The target is a DUF5018 domain-containing protein from Capnocytophaga, possibly a single domain of it, and the starting design is a 65-residue minibinder.

Target sequence: MKRYILYALFAILAIGFNSCLKSNLEELPAFEENDVTNVDRVEYRFISDEISKASNQKIVKFINLTVNKKEINKTDKTVKIEVTVPAANSDFPIVERDKVSKANLTVILSVSTAARVFPIGDAPRLGTPGDWTNPHKYKIEAANGNTAEWTVEVTNVTK

Starting design: DLRYRVEQEGRKVSIKNLDTGKIVEIELSKGGLVSDSYIEDNKLYIEARVKNHLDLFPIPLEKFQ

In silico complex, binder last:
Amino acid sequence: MKRYILYALFAILAIGFNSCLKSNLEELPAFEENDVTNVDRVEYRFISDEISKASNQKIVKFINLTVNKKEINKTDKTVKIEVTVPAANSDFPIVERDKVSKANLTVILSVSTAARVFPIGDAPRLGTPGDWTNPHKYKIEAANGNTAEWTVEVTNVTK
Amino acid sequence: DLRYRVEQEGRKVSIKNLDTGKIVEIELSKGGLVSDSYIEDNKLYIEARVKNHLDLFPIPLEKFQ
Repeated sequence: MKRYILYALFAILAIGFNSCLKSNLEELPAFEENDVTNVDRVEYRFISDEISKASNQKIVKFINLTVNKKEINKTDKTVKIEVTVPAANSDFPIVERDKVSKANLTVILSVSTAARVFPIGDAPRLGTPGDWTNPHKYKIEAANGNTAEWTVEVTNVTK
Repeated sequence: DLRYRVEQEGRKVSIKNLDTGKIVEIELSKGGLVSDSYIEDNKLYIEARVKNHLDLFPIPLEKFQ
């Protein structure tokens, strides 16, 4: 069964009950695409001792890495990412910079409209910290239910 | 056994228990906009991004049964 946006499905039902209106609206197709469309950013995250007044929890600091290369191959269903770690500064102490490696990165991707992403095996949830020492696989499910398996890799971290 | 659907907009997170139909809306009173919301380890995590950091709000799922 194809998924429809609620608005379009409701409009179809309304036309069905008002058959005397002679409307000829077609059923809207669900989106078919199940691709990675962008590498939005790669972050190094670490927990600070500073307590947020808003959450009463330790804050999480984030450092944007420079994405030097993002190869998105829709045919092979692969993403290859190369990054550079910025220099240390007052918000990025050298002790934290020294810790940065593939083993603790947060990768944030964009995917096709209305698609859903499911980690395979030990792949981290995208947008949270994970171990990128090895490539990870993700199932991307289009709105129409079609799936594709994508392989995402951080190939290089330059310090 | 329990299934939840989480949606977010601006400073709000809506969580629906799909078994009971109960909907709870959470609005952050201060801080940044909601940048992510997800369920992990029997908690709803609400992530709010501000300029230099993230605020993370862990809420046990039993609050939404």

The binder's sixth strand lies along the target. Binder L54 packs against target R45, V60 and F62 and forms a backbone hydrogen bond with V60. Around it, binder H53, F57 and P58 rest on a target loop, at I59, A54/S55 and Q57 respectively, while binder D55 hydrogen bonds to target S52.

On the fifth strand, binder E47 forms a salt bridge with target R45. Binder R49 pairs with target E43 and leans on F62, close to the like charges of R41 and R45. On the fourth, binder D36 pairs with target R125, and binder Y38 lies against target R125 and T128.

All structures and outcomes here are model predictions, untested by experiment. Each trial makes replacements in the binder and is compared with the parent, the best design so far.

## Trial 1

Problem: Might the L54Q, L56D, P58I variant be expected to bind more poorly?

Solution: Yes, far poorer binding is expected, and no reliable pose emerges. Polar glutamine plausibly suits the greasy patch at target V60 and F62 less than leucine does. However, the variant also adds a charge near target S55 and removes the proline resting on target Q57, so the blame cannot be assigned.

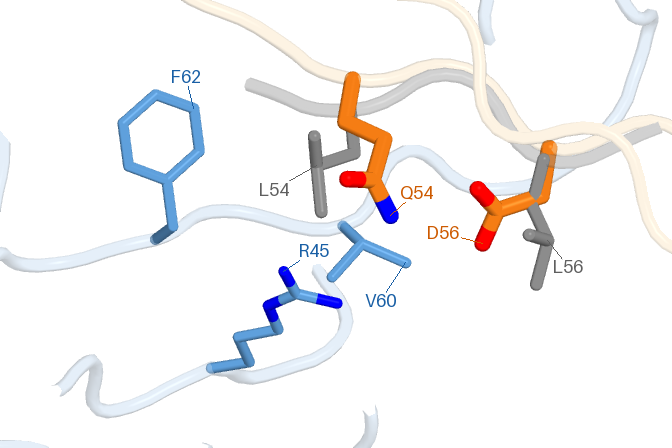
L54Q and L56D are laid onto the parent's pose near target R45, V60 and F62, with old side chains gray, new ones orange and target residues blue. The close-ups each come from a single predicted structure, whose polar contacts are dashed; the discussion ignores those that don't recur across predictions.

## Trial 2

Problem: For binding, is the N52G, H53R, L54Q, L56I variant an upgrade or a downgrade?

Solution: A large predicted downgrade, with no dependable placement. Binder L54 again gives way to glutamine, and the histidine against target I59 becomes a long, charged arginine. Suspicion falls on the shared L54Q, though it is never tried alone.

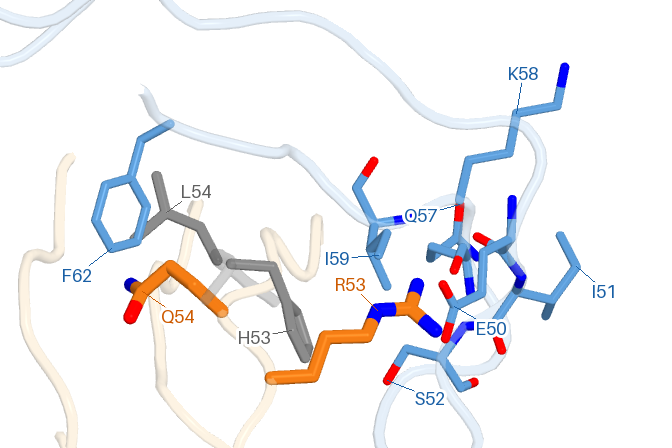
H53R and L54Q are laid onto the parent's pose near target Q57, I59 and F62.

## Trial 3

Problem: In terms of binding, is R49H an improvement or a regression?

Solution: A severe predicted regression, leaving the pose uncertain. Histidine should ease repulsion from target R41 and R45, but it is shorter and mostly uncharged. Arginine's salt bridge to target E43 and packing on F62 apparently outweigh that repulsion.

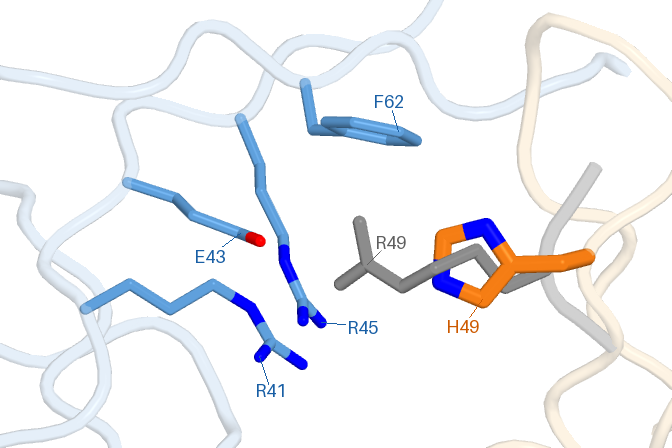
R49H is laid onto the parent's pose among target R41, E43, R45 and F62.

## Trial 4

Problem: Might V50L be expected to weaken binding?

Solution: No; predicted binding is similar. The pose moves, but either side chain in this binder loop only grazes target F62, so the extra carbon seems to have little to work with. The starting design remains the parent.

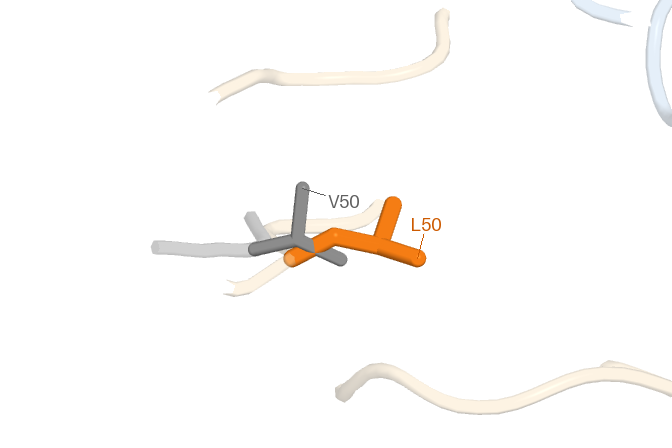
V50L is shown with the old binder laid onto the new pose and no target residue close enough to draw.

## Trial 5

Problem: Is the K16Q, E40K, V50L, L56N variant an upgrade or a downgrade for binding?

Solution: A large predicted upgrade, and all four replacements carry forward. Their own contacts explain little: binder Q16 brushes target Y7, K40 has no lasting partner, and L50 and N56 stay peripheral. However, binder D55 gains a hydrogen bond to target S55. Neighbouring N56 may help it settle against that polar loop, but only V50L has been tried alone, to little effect.

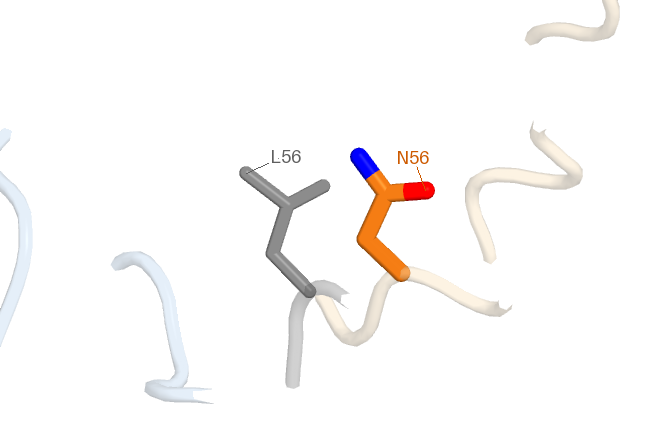
L56N is shown with no target residue near enough to draw.

## Trial 6

Problem: Does H53L improve on the parent's binding or regress?

Solution: It is a predicted improvement and becomes the parent. Histidine packs on target I59, whereas leucine reaches both I59 and K61, probably favoring the lysine's hydrocarbon stem. The pose adjusts, and binder N52 gains a backbone hydrogen bond with target F62, extending the strand pairing.

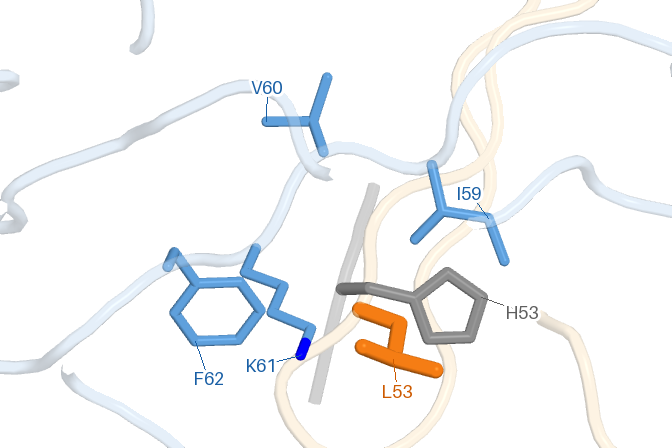
H53L is shown beside target I59, V60, K61 and F62.

## Trial 7

Problem: Might the V6I, E7D, Y38W, D55S variant be expected to bind more poorly?

Solution: Yes, much more poorly by prediction, with no trustworthy pose. Serine lacks the charge and reach of binder D55, which bonds to target S52 and S55. Tryptophan adds bulk where binder Y38 meets target R125. Either could matter, as could the two first-strand replacements near target Y4.

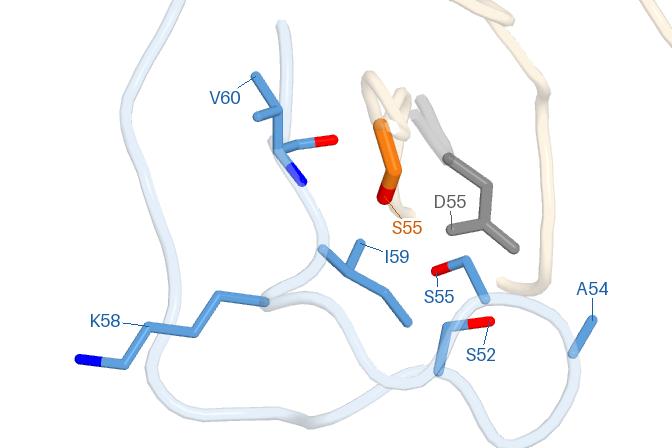
D55S is laid onto the parent's pose near target S52, A54 and S55.

## Trial 8

Problem: For binding, is the R5L, V6L, E7W, S37A variant an upgrade or a downgrade?

Solution: A steep predicted downgrade. The pose changes, and binder position 5 moves from target I5 to I12. Binder positions 6 and 7 leave target Y4, with W7 just reaching target A8, while position 37 still skims target R125. A greasier first strand may simply slide along the target's hydrophobic N-terminal stretch.

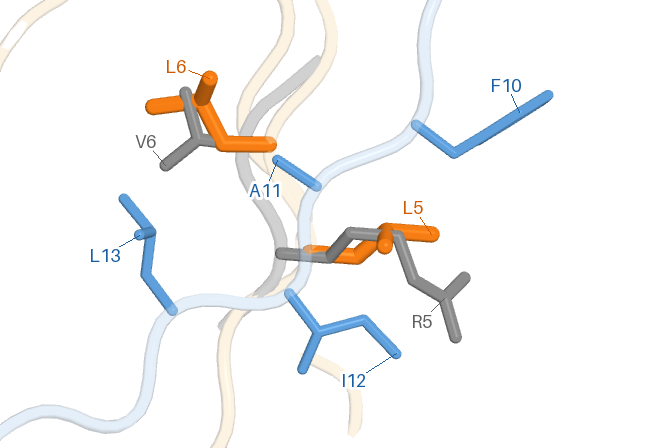
R5L and V6L are shown near target F10, A11, I12 and L13, with the old binder laid onto the new pose.

## Trial 9

Problem: In terms of binding, is I39V an improvement or a regression?

Solution: Neither; it is predicted to perform on par. The pose shifts, but neither side chain keeps contact with the target. Both are branched residues suited to strands, which may explain the tolerance. The parent keeps I39.

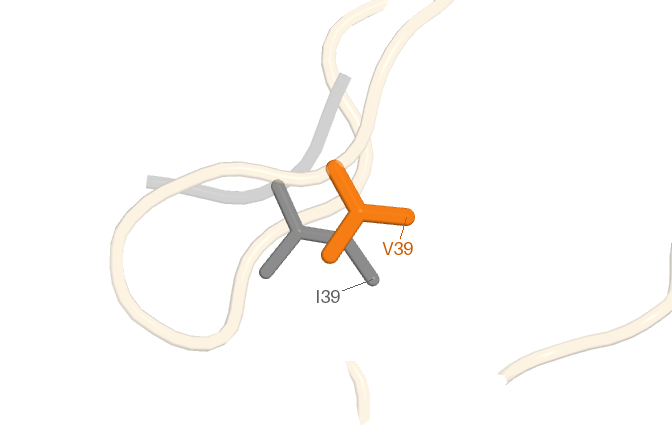
I39V is shown with no target residue within drawing range.

## Trial 10

Problem: Might the L2E, V34I, L53H, N56I variant be expected to bind less well?

Solution: Yes, far weaker binding is expected. Binder I56 gains packing on target V60 and a backbone hydrogen bond to S55, but the altered pose loses more. Binder position 34 leaves target Y4, and position 53 leaves target K61. The hydrogen bonds from binder N52 to target F62 and binder D55 to target S55 also vanish. Binder position 2 stays out of contact, and no single culprit is isolated.

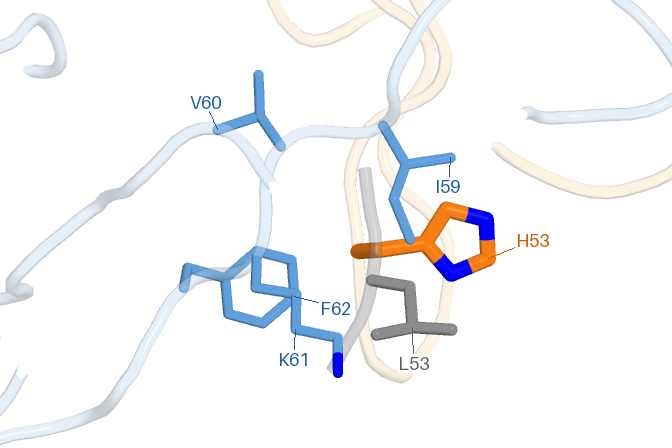
L53H is shown alongside target I59, V60, K61 and F62.

## Trial 11

Problem: Is the L2Q, L18Q, S37F, Y38S variant an upgrade or a downgrade for binding?

Solution: A predicted downgrade. Serine gives up the packing of binder Y38 on target R125, and a ring at binder position 37 does not replace it. Binder position 18 also loses its light touch on target L6. Aromatic rings sit well against arginine, so losing the tyrosine is one plausible cause.

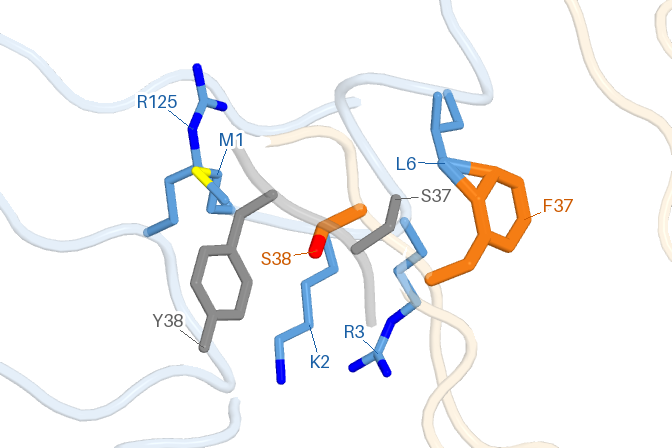
S37F and Y38S are shown with target R3, L6 and R125.

## Trial 12

Problem: Is the K51I, N52R, N56S variant an improvement or a regression in binding?

Solution: A major predicted regression. Binder R52 finds a salt bridge with target D91, but in the changed pose its backbone bond to target F62 is gone, as is the bridge from binder E47 to target R45. Binder I51 and S56 remain marginal. The new ion pair apparently cannot repay the losses.

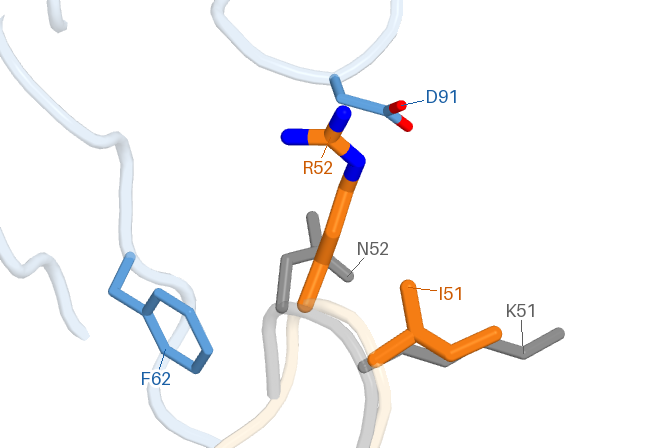
N52R and K51I are shown with target F62 and D91.

## Trial 13

Problem: Might D55Q be expected to weaken binding?

Solution: Yes, a sharp drop is expected, and no convincing pose remains. Aspartate's compact, charged carboxylate is a good acceptor for target S52 and S55. Glutamine can also hydrogen bond, but is longer and neutral. Together with the earlier D55S variant, this suggests that polarity alone is insufficient.

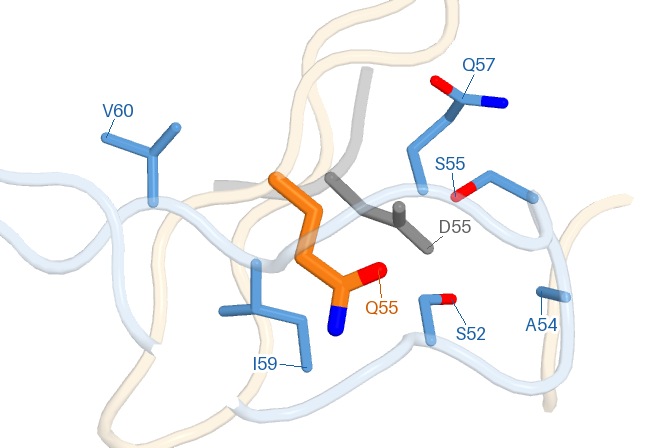
D55Q is laid onto the parent's pose near target S52, S55 and Q57.

## Trial 14

Problem: For binding, is L18F an upgrade or a downgrade?

Solution: Neither; the prediction is a sideways move. Leucine in this binder loop only brushes target L6, and phenylalanine finds no lasting partner, so little seems to be at stake. The parent is unchanged.

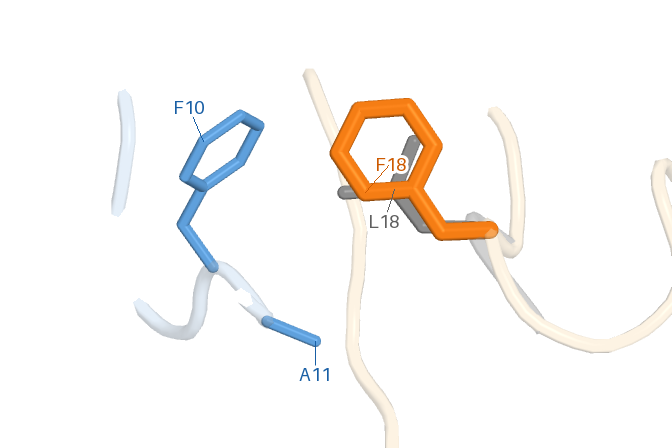
L18F is shown near target F10 and A11, with the old binder laid onto the new pose.

## Trial 15

Problem: In terms of binding, is the L2F, R3E, Y4W, S35A variant an improvement or a regression?

Solution: A large predicted regression. None of these positions holds the target before or after. The pose shifts, and binder R49 even escapes the like charge of target R45. The contacts do not explain this result.

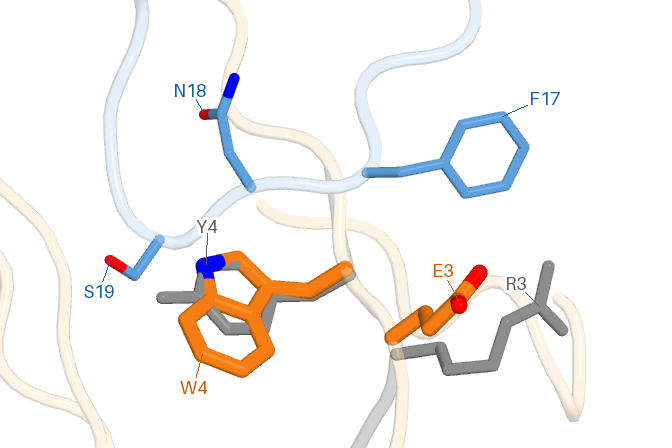
R3E and Y4W are shown near target F17, N18 and S19, with the old binder laid onto the new pose.

## Trial 16

Problem: Might V6T be expected to bind more poorly?

Solution: Yes, predicted binding falls steeply and the pose becomes unreliable. Binder V6 only grazes target Y4, too little to account for this. Trading a methyl for a hydroxyl may instead disturb the binder's own packing.

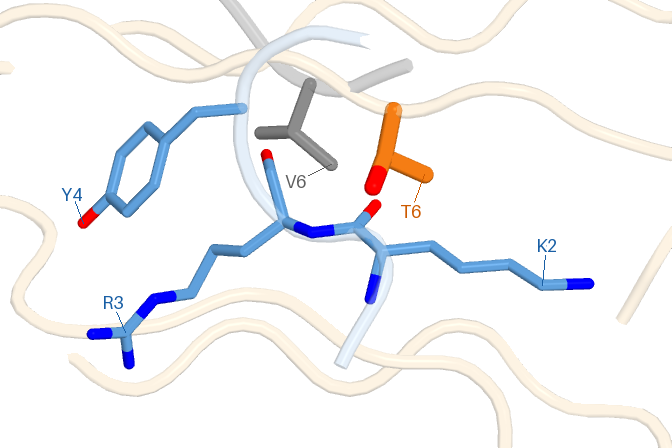
V6T is laid onto the parent's pose near target K2, R3 and Y4.

## Trial 17

Problem: Is the S35W, R49L, N52M variant an upgrade or a downgrade for binding?

Solution: A heavy predicted downgrade, without a credible pose. Leucine at binder position 49 might still pack on target F62 but cannot pair with E43. That fits the R49H result, although the bulky W35 and the replacement of binder N52, whose backbone bonds to target F62, may contribute.

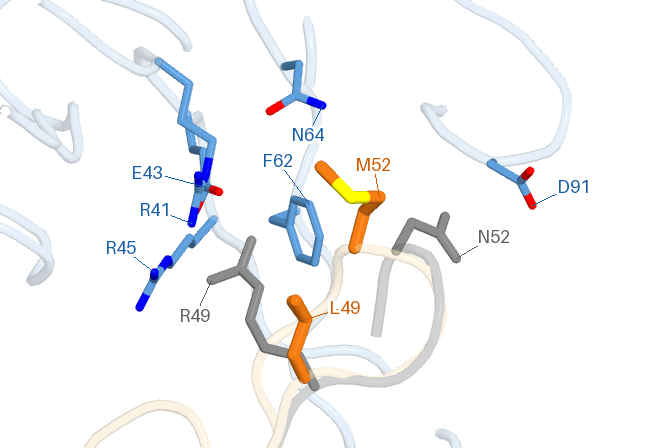
R49L and N52M are laid onto the parent's pose near target E43, R45 and F62.

## Trial 18

Problem: Does the V34H, E47D, N52R, L54M variant improve on the parent's binding or regress?

Solution: It regresses badly in the prediction. The pose shifts, yet the backbone bonds to target V60 and F62 survive. Target R45, however, loses both its salt bridge, perhaps because binder D47 is too short, and its packing with binder position 54. Binder H34 also leaves target Y4. Strand pairing alone appears insufficient.

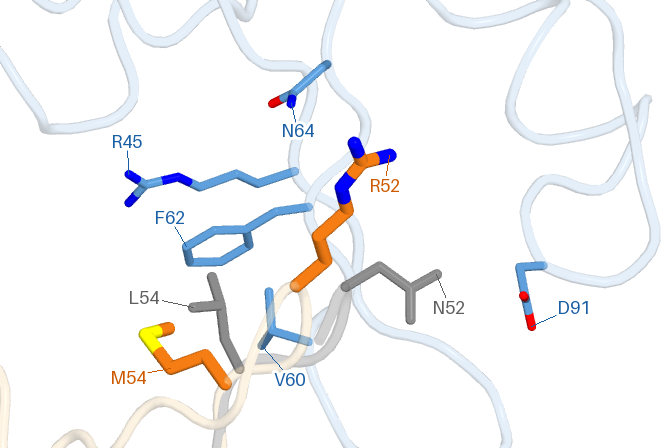
L54M and N52R are shown with target R45, V60, F62 and D91.

## Trial 19

Problem: Might the I39V, L53H, Q65N variant be expected to bind more poorly?

Solution: No; it should bind better, and it becomes the parent. The contacts offer no explanation. Binder V39 and N65 have no steady target partners, H53 keeps target I59 but gives up K61, and the shifted pose loses the backbone bond from binder N52 to target F62. Since H53L helps on its own earlier, the preference at this position may depend on the rest of the sequence.

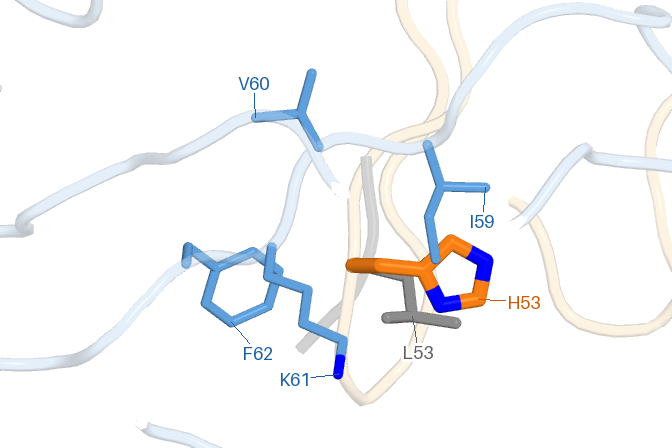
L53H is shown next to target I59, V60, K61 and F62.

## The resulting design

The best design overall comes from trial 19: DLRYRVEQEGRKVSIQNLDTGKIVEIELSKGGLVSDSYVKDNKLYIEARLKNHLDNFPIPLEKFN

It carries K16Q, I39V, E40K, V50L, L56N and Q65N, with H53 restored. Its interface is confidently modelled, and it is predicted to bind far better than the start.

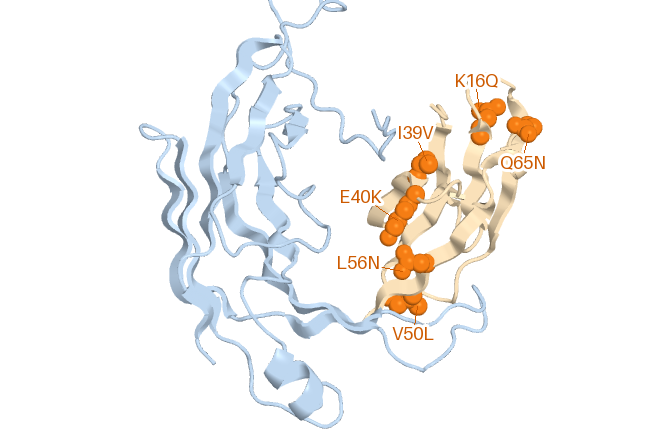
The whole final complex shows the target in pale blue and the binder in pale orange, with side chains that differ from the start as orange spheres.

## What this target favors

The predictions favor a binder strand paired with target V60, with leucine at binder position 54 covering target R45, V60 and F62. Beside it, they favor aspartate at 55 for target S52 and S55, and arginine at 49 for target E43 and F62. Single replacements give positions 49 and 55 the firmest support.

The best design also keeps binder E47 and D36 opposite target R45 and R125. Along the target loop, binder F57 and P58 supply packing and the N56 backbone bonds to target S55. Binder position 53 can take histidine or leucine against target I59, depending on context.

The predictions argue against neutralizing binder R49 or D55 and against threonine at position 6. Less directly, they discourage glutamine at 54, a shorter acid at 47, a greasier first strand, and new contacts gained at the expense of the central ones.